Interviewer: The target is a deacetylase from Burkholderiales, possibly just one domain of it: MAGAVCVVLHDVSPARWEGCQRVIKELRRCAADAGVALPLTLLVVPRMHGDAALPARYLHWLHGMAGAGHELALHGLTHRDEGPPLRGLRDYLLRRHYTAGEGEFAALSHADATRRLNEGRAWAQTHGLPMSGFVAPAWLLGESGLQAAADAGFAHTCTLNEVIALPHRQAMPAPSLVFSTRAAWRRGLSLAWNPLVARRARRAPLLRLELHPGDGDHRAVVRCWTGLLSEALRTRAPLRLAEAAQMARRFQA

The starting minibinder is: MKELKKFADFIFNIFTQFYYHHVGFDDDGDGDDDDDDDRDPFIFLIFLLMIAFMRLLLLLEEEEE

Co-folded model of the target and the binder:
């Protein structure tokens, strides 16, 4: 039984652009070797860690990617947890220790989440970048943020383990292959873990390859995820997240 | 039979969350100073045990098929 695979590139931003291009180069090699068109989903951060710079070359590149059939989706506004003051040890552990301050939407009220989503959508509209999907930084999206995304008219979102069609929140399991590259021990464990996820997911209707700009920077990591992708492409149809959301609507029927 | 599958799904979800938050979360957009590689030897050891347990669960699930 054939399933689907989504290739999602996180943290697309001017500061991460060169890493994104290195990853995309490897993806194009995989697609060429498999003889398939490989549409990507690019998760765009308008003001990555507060940096609002938008070089004309980068914006032109985003338009080119969209025009080539790749999906652009909103990946928060800043990718930084600037939510309310910390309230005790539990809140500190979640928002600072475990997420390294990257969970922008982890503790936002509905009003604050709505404001940020509207601001990101307005940014996309101003620059002519269609974005029907939203993916929360660190996949941390509280109930308020999820409702805000639905209210804002986004057609889909996701978590670490599921793709969710909006506004009715039809969810489908979607195992994620996720690599960690900033330290040698992280790379080693990623190389051991992700093949197990892929093996267990062999029957899942949707597999996601969740790439970050640094995933093109280490040969062993590149060899691993390109190998897993090449294997997935033998039996799975490559989809954008918007198309996977349509699968989620049918899965919940 | 169903109980093994439900148990394995539950354990896999827990390990996936733990993996992401301790190993897989590499979403530091402008972090260029990262020297915590050798500061978490216990996390590394815990993950080796988790990986071994997941391999066992995969083998058990495959036998039930």
């Amino acid at each position: 039984m054939a399933g689907a695979v989504c290739v999602v590139l996180h943290d697309v931003s001017p500061a991460r652009w060169e890493g994104c291009q290195r990853v995309i180069k490897e993806l194009r090699r995989c697609a060429a070797d498999a003889g398939v068109a490989l549409p990507l989903t690019l998760l765009v951060v308008p003001r990555m860690h507060g940096d609002a710079a938008l070089p004309a070359r980068y914006l032109h590149w985003l338009h080119g990617m969209a025009g080539a059939g790749h999906e652009l989706a909103l990946h928060g506004l800043t990718h930084r947890d600037e939510g309310p003051p910390l309230r005790g040890l539990r809140d500190y552990l979640l928002r600072r220790h475990y997420t390294a301050g990257e969970g922008e939407f982890a503790a936002l009220s509905h009003a604050d989440a709505t404001r940020r989503l509207n601001e990101g959508r307005a940014w996309a509209q101003t620059h002519g970048l269609p974005m029907s999907g939203f993916v929360a930084p660190a996949w941390l999206l509280g109930e308020s943020g999820l409702q805000a995304a639905a209210d804002a008219g986004f057609a889909h979102t996701c978590t670490l383990n599921e793709v969710i069609a909006l506004p009715h929140r039809q969810a489908m399991p979607a195992p994620s292959l996720v690599f960690s590259t900033r330290a040698a021990w992280r790379r080693g464990l990623s190389l051991a873990w992700n093949p197990l996820v892929a093996r267990r997911a062999r029957r899942a209707p949707l597999l996601r390859l969740e790439l970050h700009p640094g995933d093109g920077d280490h040969r062993a990591v590149v060899r691993c995820w390109t190998g897993l992708l090449s294997e997935a492409l033998r039996t799975r149809a490559p989809l954008r997240l918007a198309e996977a959301a349509q699968m989620a609507r049918r899965f919940q029927a | 039979m169903k109980e093994l599958k439900k148990f394995a799904d539950f354990i896999f979800n827990i390990f996936t969350q733990f993996y992401y938050h301790h190993v897989g979360f590499d979403d530091d957009g402008d972090g260029d100073d990262d020297d915590d590689d050798d500061r978490d030897p216990f996390i590394f050891l815990i993950f080796l045990l988790m990986i071994a347990f997941m391999r066992l669960l995969l083998l058990l699930e495959e036998e039930e098929e």

Designer: All structures and binding effects here are model predictions, and experiments might show something different.

Interviewer: What does D28S do in the binder's central loop?

Designer: The calculation is indifferent to it. The aspartate's backbone hydrogen bond to target R16 goes, and serine only grazes residues such as H49 and E102. That bond seems dispensable, and the starting design remains the baseline.

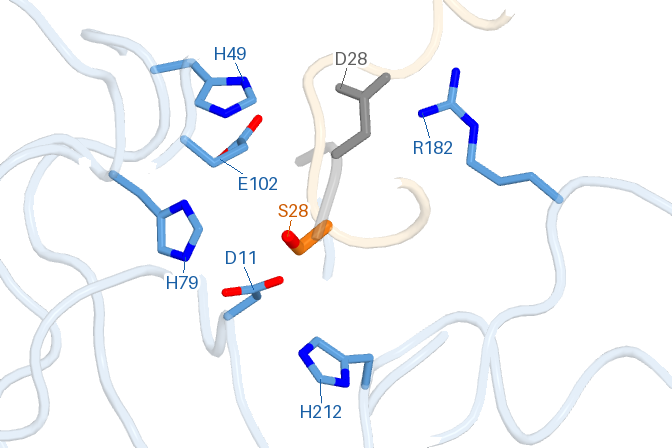
Binder D28S near target D11, H49, H79 and E102, with the old side chain gray, the new one orange and target residues blue. The close-ups each come from a single predicted structure, whose polar contacts are dashed; some don't hold up in repeat predictions, and the text doesn't count them.

Interviewer: What about N13L and H21R in the first helix, with L58I in the second?

Designer: This mutant is expected to be a stronger binder and becomes the baseline. L13 rests against target N161, where asparagine had no lasting contact. I58 keeps leucine's contacts with target L196 and R200 and adds R199, while R21 finds no steady partner. Extra nonpolar contact may help, but no replacement can be credited alone.

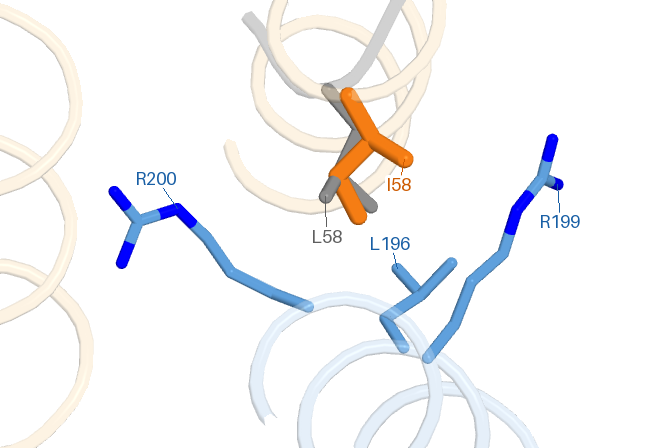
Binder L58I beside target L196, R199 and R200.

Interviewer: And A8Y, H22D and F47M?

Designer: The modelled interaction gets weaker, so they are dropped. Y8 hydrogen-bonds to target R200, D22 forms salt bridges with target R182 and R186, and M47 trades target W193 for W185. However, the binder shifts, losing its D9 salt bridge to R200 and its F12 contacts with V197 and R200. Those losses may outweigh the new bonds.

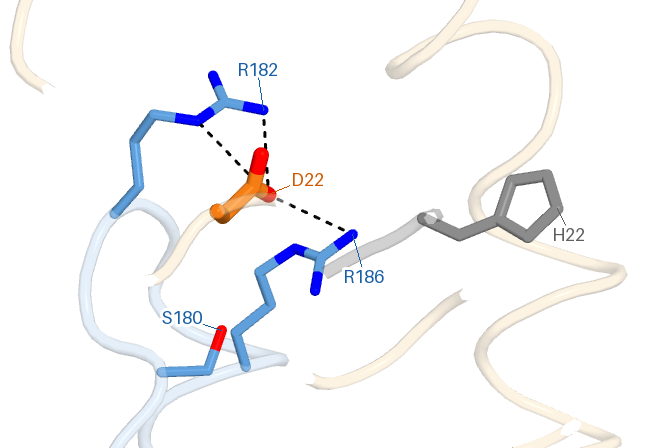
Binder H22D near target S180, R182 and R186, with the old binder laid onto the new pose.

Interviewer: How does R39Y fare in the loop?

Designer: It is predicted to stabilize the complex and joins the baseline. Both side chains lie against target W185. An aromatic ring plausibly suits that tryptophan better, and it removes a positive charge near an arginine-rich surface.

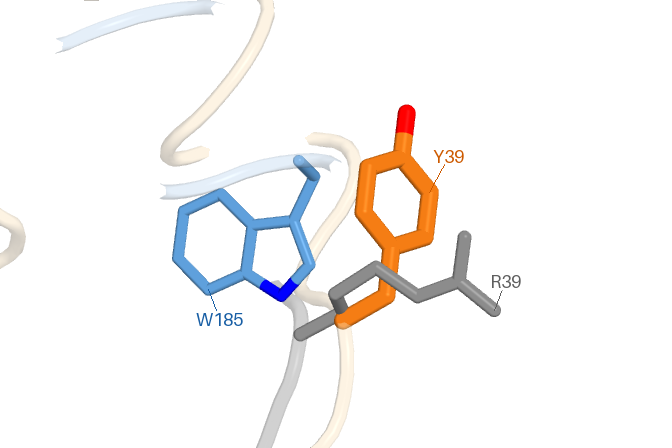
Binder R39Y beside target W185.

Interviewer: What happens with the helix replacements F12W, H22Y and M54Q?

Designer: They are computed to be strongly unfavorable, and none is kept. W12 adds contact with target W193, Y22 reaches target Y98 and W185, and Q54 still touches W193. The contacts don't explain the drop. A bulkier ring and a polar amide may both sit poorly beside W193, but that is conjecture.

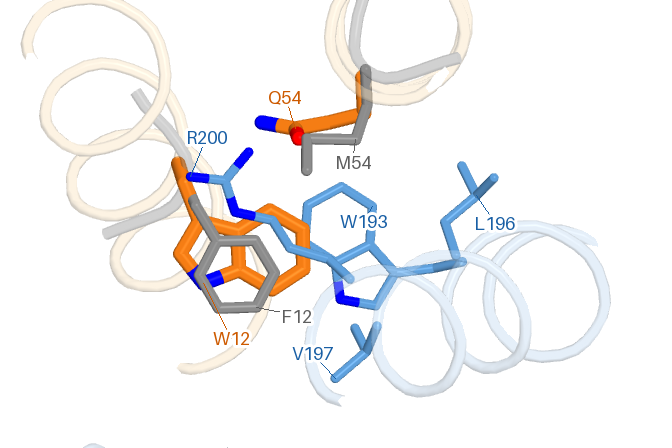
Binder F12W and M54Q near target W193, L196, V197 and R200.

Interviewer: What about F15M in the first helix, with F25H and D37S in the loop?

Designer: The predicted binding is about the same, so the baseline stands. M15 preserves the contact with target W193. H25 occupies phenylalanine's place by target T99, E102 and A138, adding a hydrogen bond to T99's backbone. S37 has no steady partner, and aspartate had hardly any.

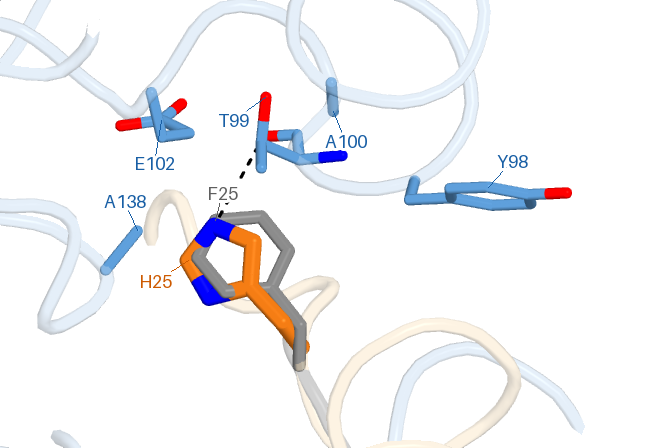
Binder F25H among target T99, E102 and A138.

Interviewer: And D28S on the present baseline?

Designer: Again it is computed to be neutral and is left out. Aspartate now leans against target H49, which serine only brushes. Binder D27 also loses its contact with the like-charged target E102, without evident benefit.

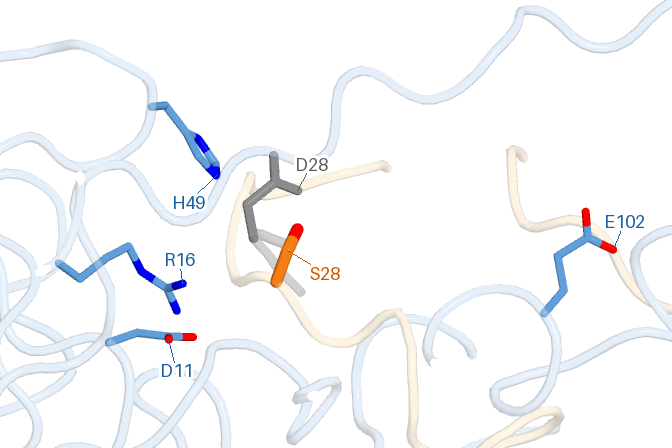
Binder D28S near target D11, R16, H49 and E102.

Interviewer: What comes of D9N and F12Y in the first helix, plus D27S in the loop?

Designer: The calculation favors this mutant, making it the baseline. N9 swaps a salt bridge with target R200 for a hydrogen bond, and Y12 keeps R200 but loses target V197. S27 removes a negative charge beside target E102. Binder T16 and R21 also gain hydrogen bonds, to target N161 and the A138 backbone respectively. Less repulsion could contribute, though its share is unknown.

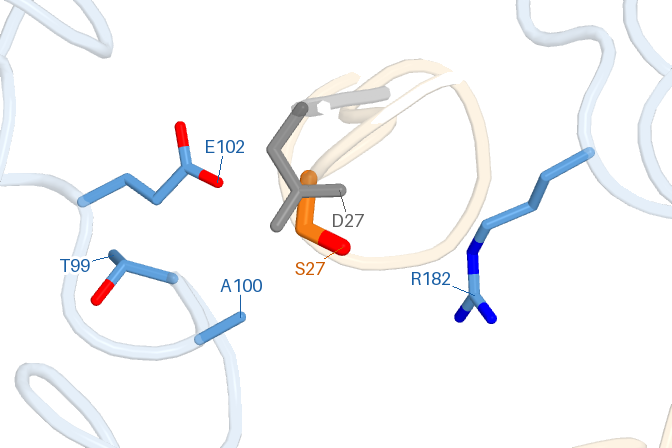
Binder D27S near target T99, A100 and E102.

Interviewer: What does the loop replacement D40N do?

Designer: The modelled interaction is essentially unchanged, and the baseline stays. Neither side chain has a lasting target contact, which probably explains why the charge matters little.

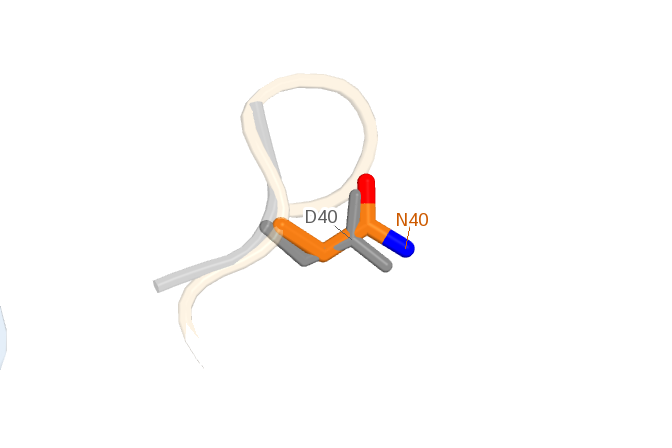
Binder D40N, with no target residue close enough to draw.

Interviewer: And F15L?

Designer: It is expected to bind about equally well and isn't adopted. In this baseline, phenylalanine only skims target W193, as does leucine, so the ring seems unnecessary here.

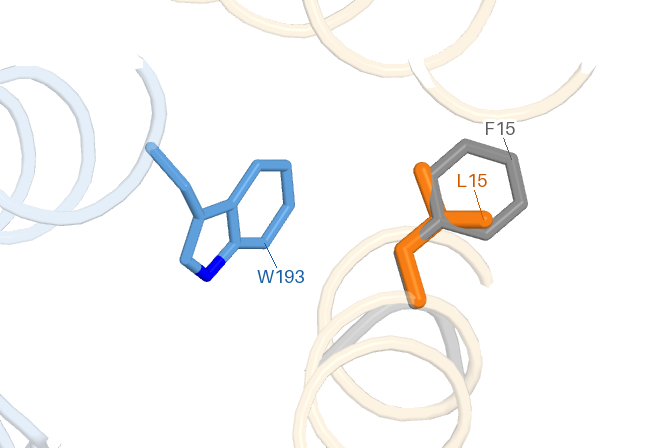
Binder F15L beside target W193.

Interviewer: How about T16D, F25L and D40N together?

Designer: They are neither favored nor disfavored by the calculation, leaving the baseline in place. D16 keeps threonine's hydrogen bond to target N161 and adds one to target W193. L25 retains target T99 and A138 but loses E102, and N40 stays unengaged. Binder D26 loses its bond to target T181, so gains and losses may cancel.

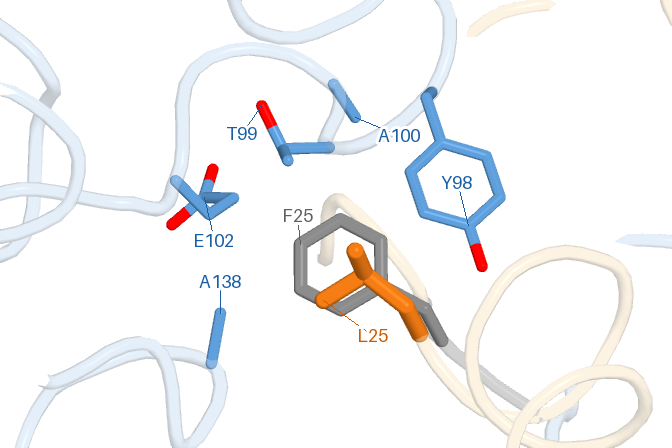
Binder F25L near target T99, E102 and A138.

Interviewer: What about T16N, with D32P and D36G in the loop?

Designer: Predicted stability holds level, and none is retained. N16 bonds to target N161 and W193, as aspartate did. Previously unengaged position 32 now meets target H49 and R80 through proline, while G36 remains peripheral. Against that, binder Q17 loses target L160, and binder R21 loses its bond to A138.

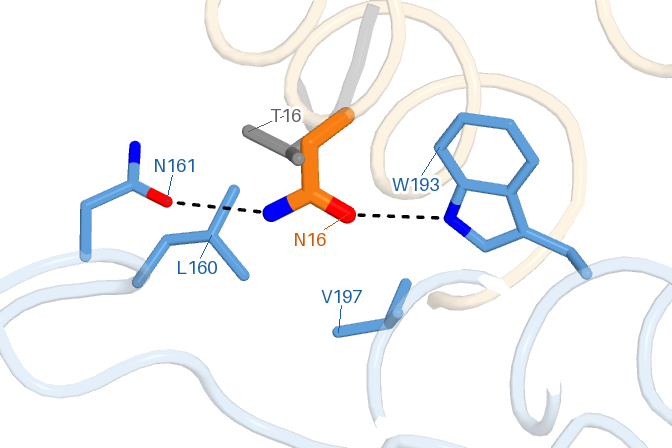
Binder T16N near target L160, N161, W193 and V197.

Interviewer: And D33S, also in the loop?

Designer: It makes no appreciable computed difference, so the baseline is unchanged. Aspartate only grazes target R182, and serine has no steady contact. There seems little to lose.

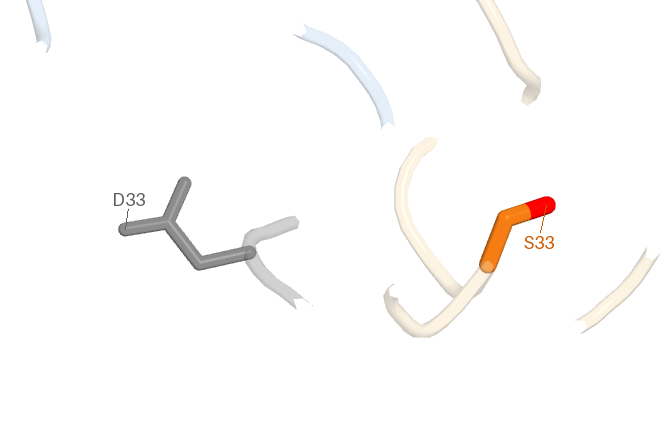
Binder D33S, with the old binder laid onto the new pose and no target residue close enough to draw.

Interviewer: What happens with F15P, D35N and, at the binder's tail, E65D?

Designer: They are predicted to destabilize the complex greatly and are discarded. P15 and N35 touch the target only lightly, like their predecessors. D65 keeps the salt bridges to target R202 and R203 but no longer lies along R203. Proline lacks the backbone NH a helix needs, so it may distort the first helix, which would fit binder T16 and R21 losing their hydrogen bonds. It is a suspect, though not an isolated cause.

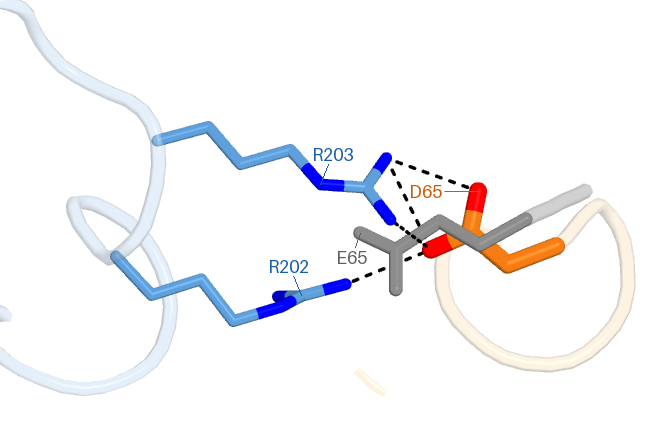
Binder E65D beside target R202 and R203.

Interviewer: What about G24V, just after the first helix, with D40N and F47M?

Designer: The modelled interaction gets stronger, and all three enter the baseline. V24 nestles against target V178 and S180, which glycine scarcely reached. N40 brushes target W185, and M47 preserves phenylalanine's contacts with target L189 and W193. Binder Y20 gains a hydrogen bond to A138's backbone, while T16 loses its bond to N161. Valine filling space is a plausible explanation, since D40N alone was neutral, but its effect isn't separated from that of F47M.

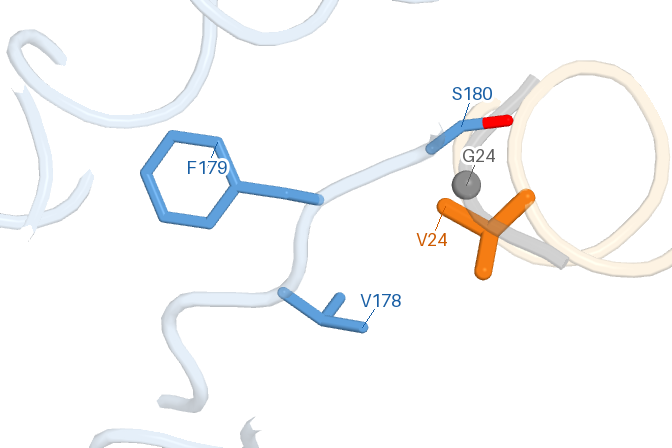
Binder G24V beside target V178, F179 and S180.

Interviewer: Which design is best overall?

Designer: That mutant, which is predicted to bind far better than the start, with a confidently modelled interface. It carries D9N, F12Y, N13L, H21R, G24V, D27S, R39Y, D40N, F47M and L58I.

Its sequence is: MKELKKFANFIYLIFTQFYYRHVVFDSDGDGDDDDDDDYNPFIFLIMLLMIAFMRLLILLEEEEE

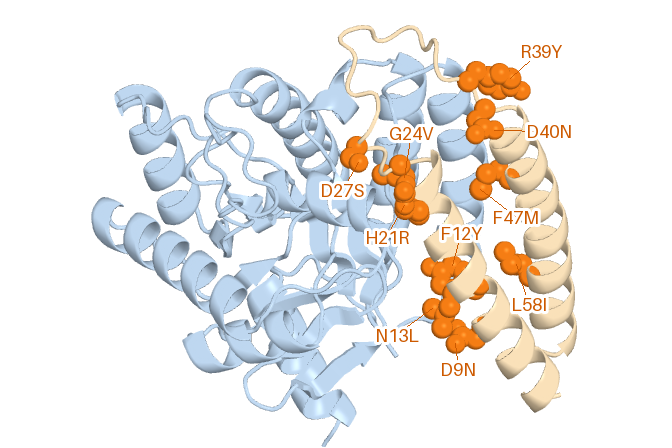
The whole final complex, with the target pale blue, the binder pale orange and side chains that differ from the start as orange spheres.

Interviewer: What does this target want from a binder?

Designer: The predictions favor nonpolar coverage of the target's helical face at W185, L189, W193 and L196, supplied by binder Y39, I43, F44, M47, I51, M54 and I58. Tyrosine at 39 is the only gain traced to a single replacement.

In and just after the binder's first helix, Y19 and Y20 combine ring contacts with hydrogen bonds around target V178, S190, N194 and A138, although neither was varied. The favored design also has tyrosine at 12, leucine at 13 and valine at 24. Binder acids meet the target's arginines: D26 and D38 pair with R186, and E61, E62 and E65 with the stretch from R199 to R203.

Changes at binder positions 28, 33 and 40 make little predicted difference alone, and extra hydrogen bonds from position 16 bring no evident gain. The predictions argue against new charge pairs that come with a shifted pose. They also suggest avoiding proline within the first helix, and tryptophan at 12 with glutamine at 54, though those warnings rest on combined replacements.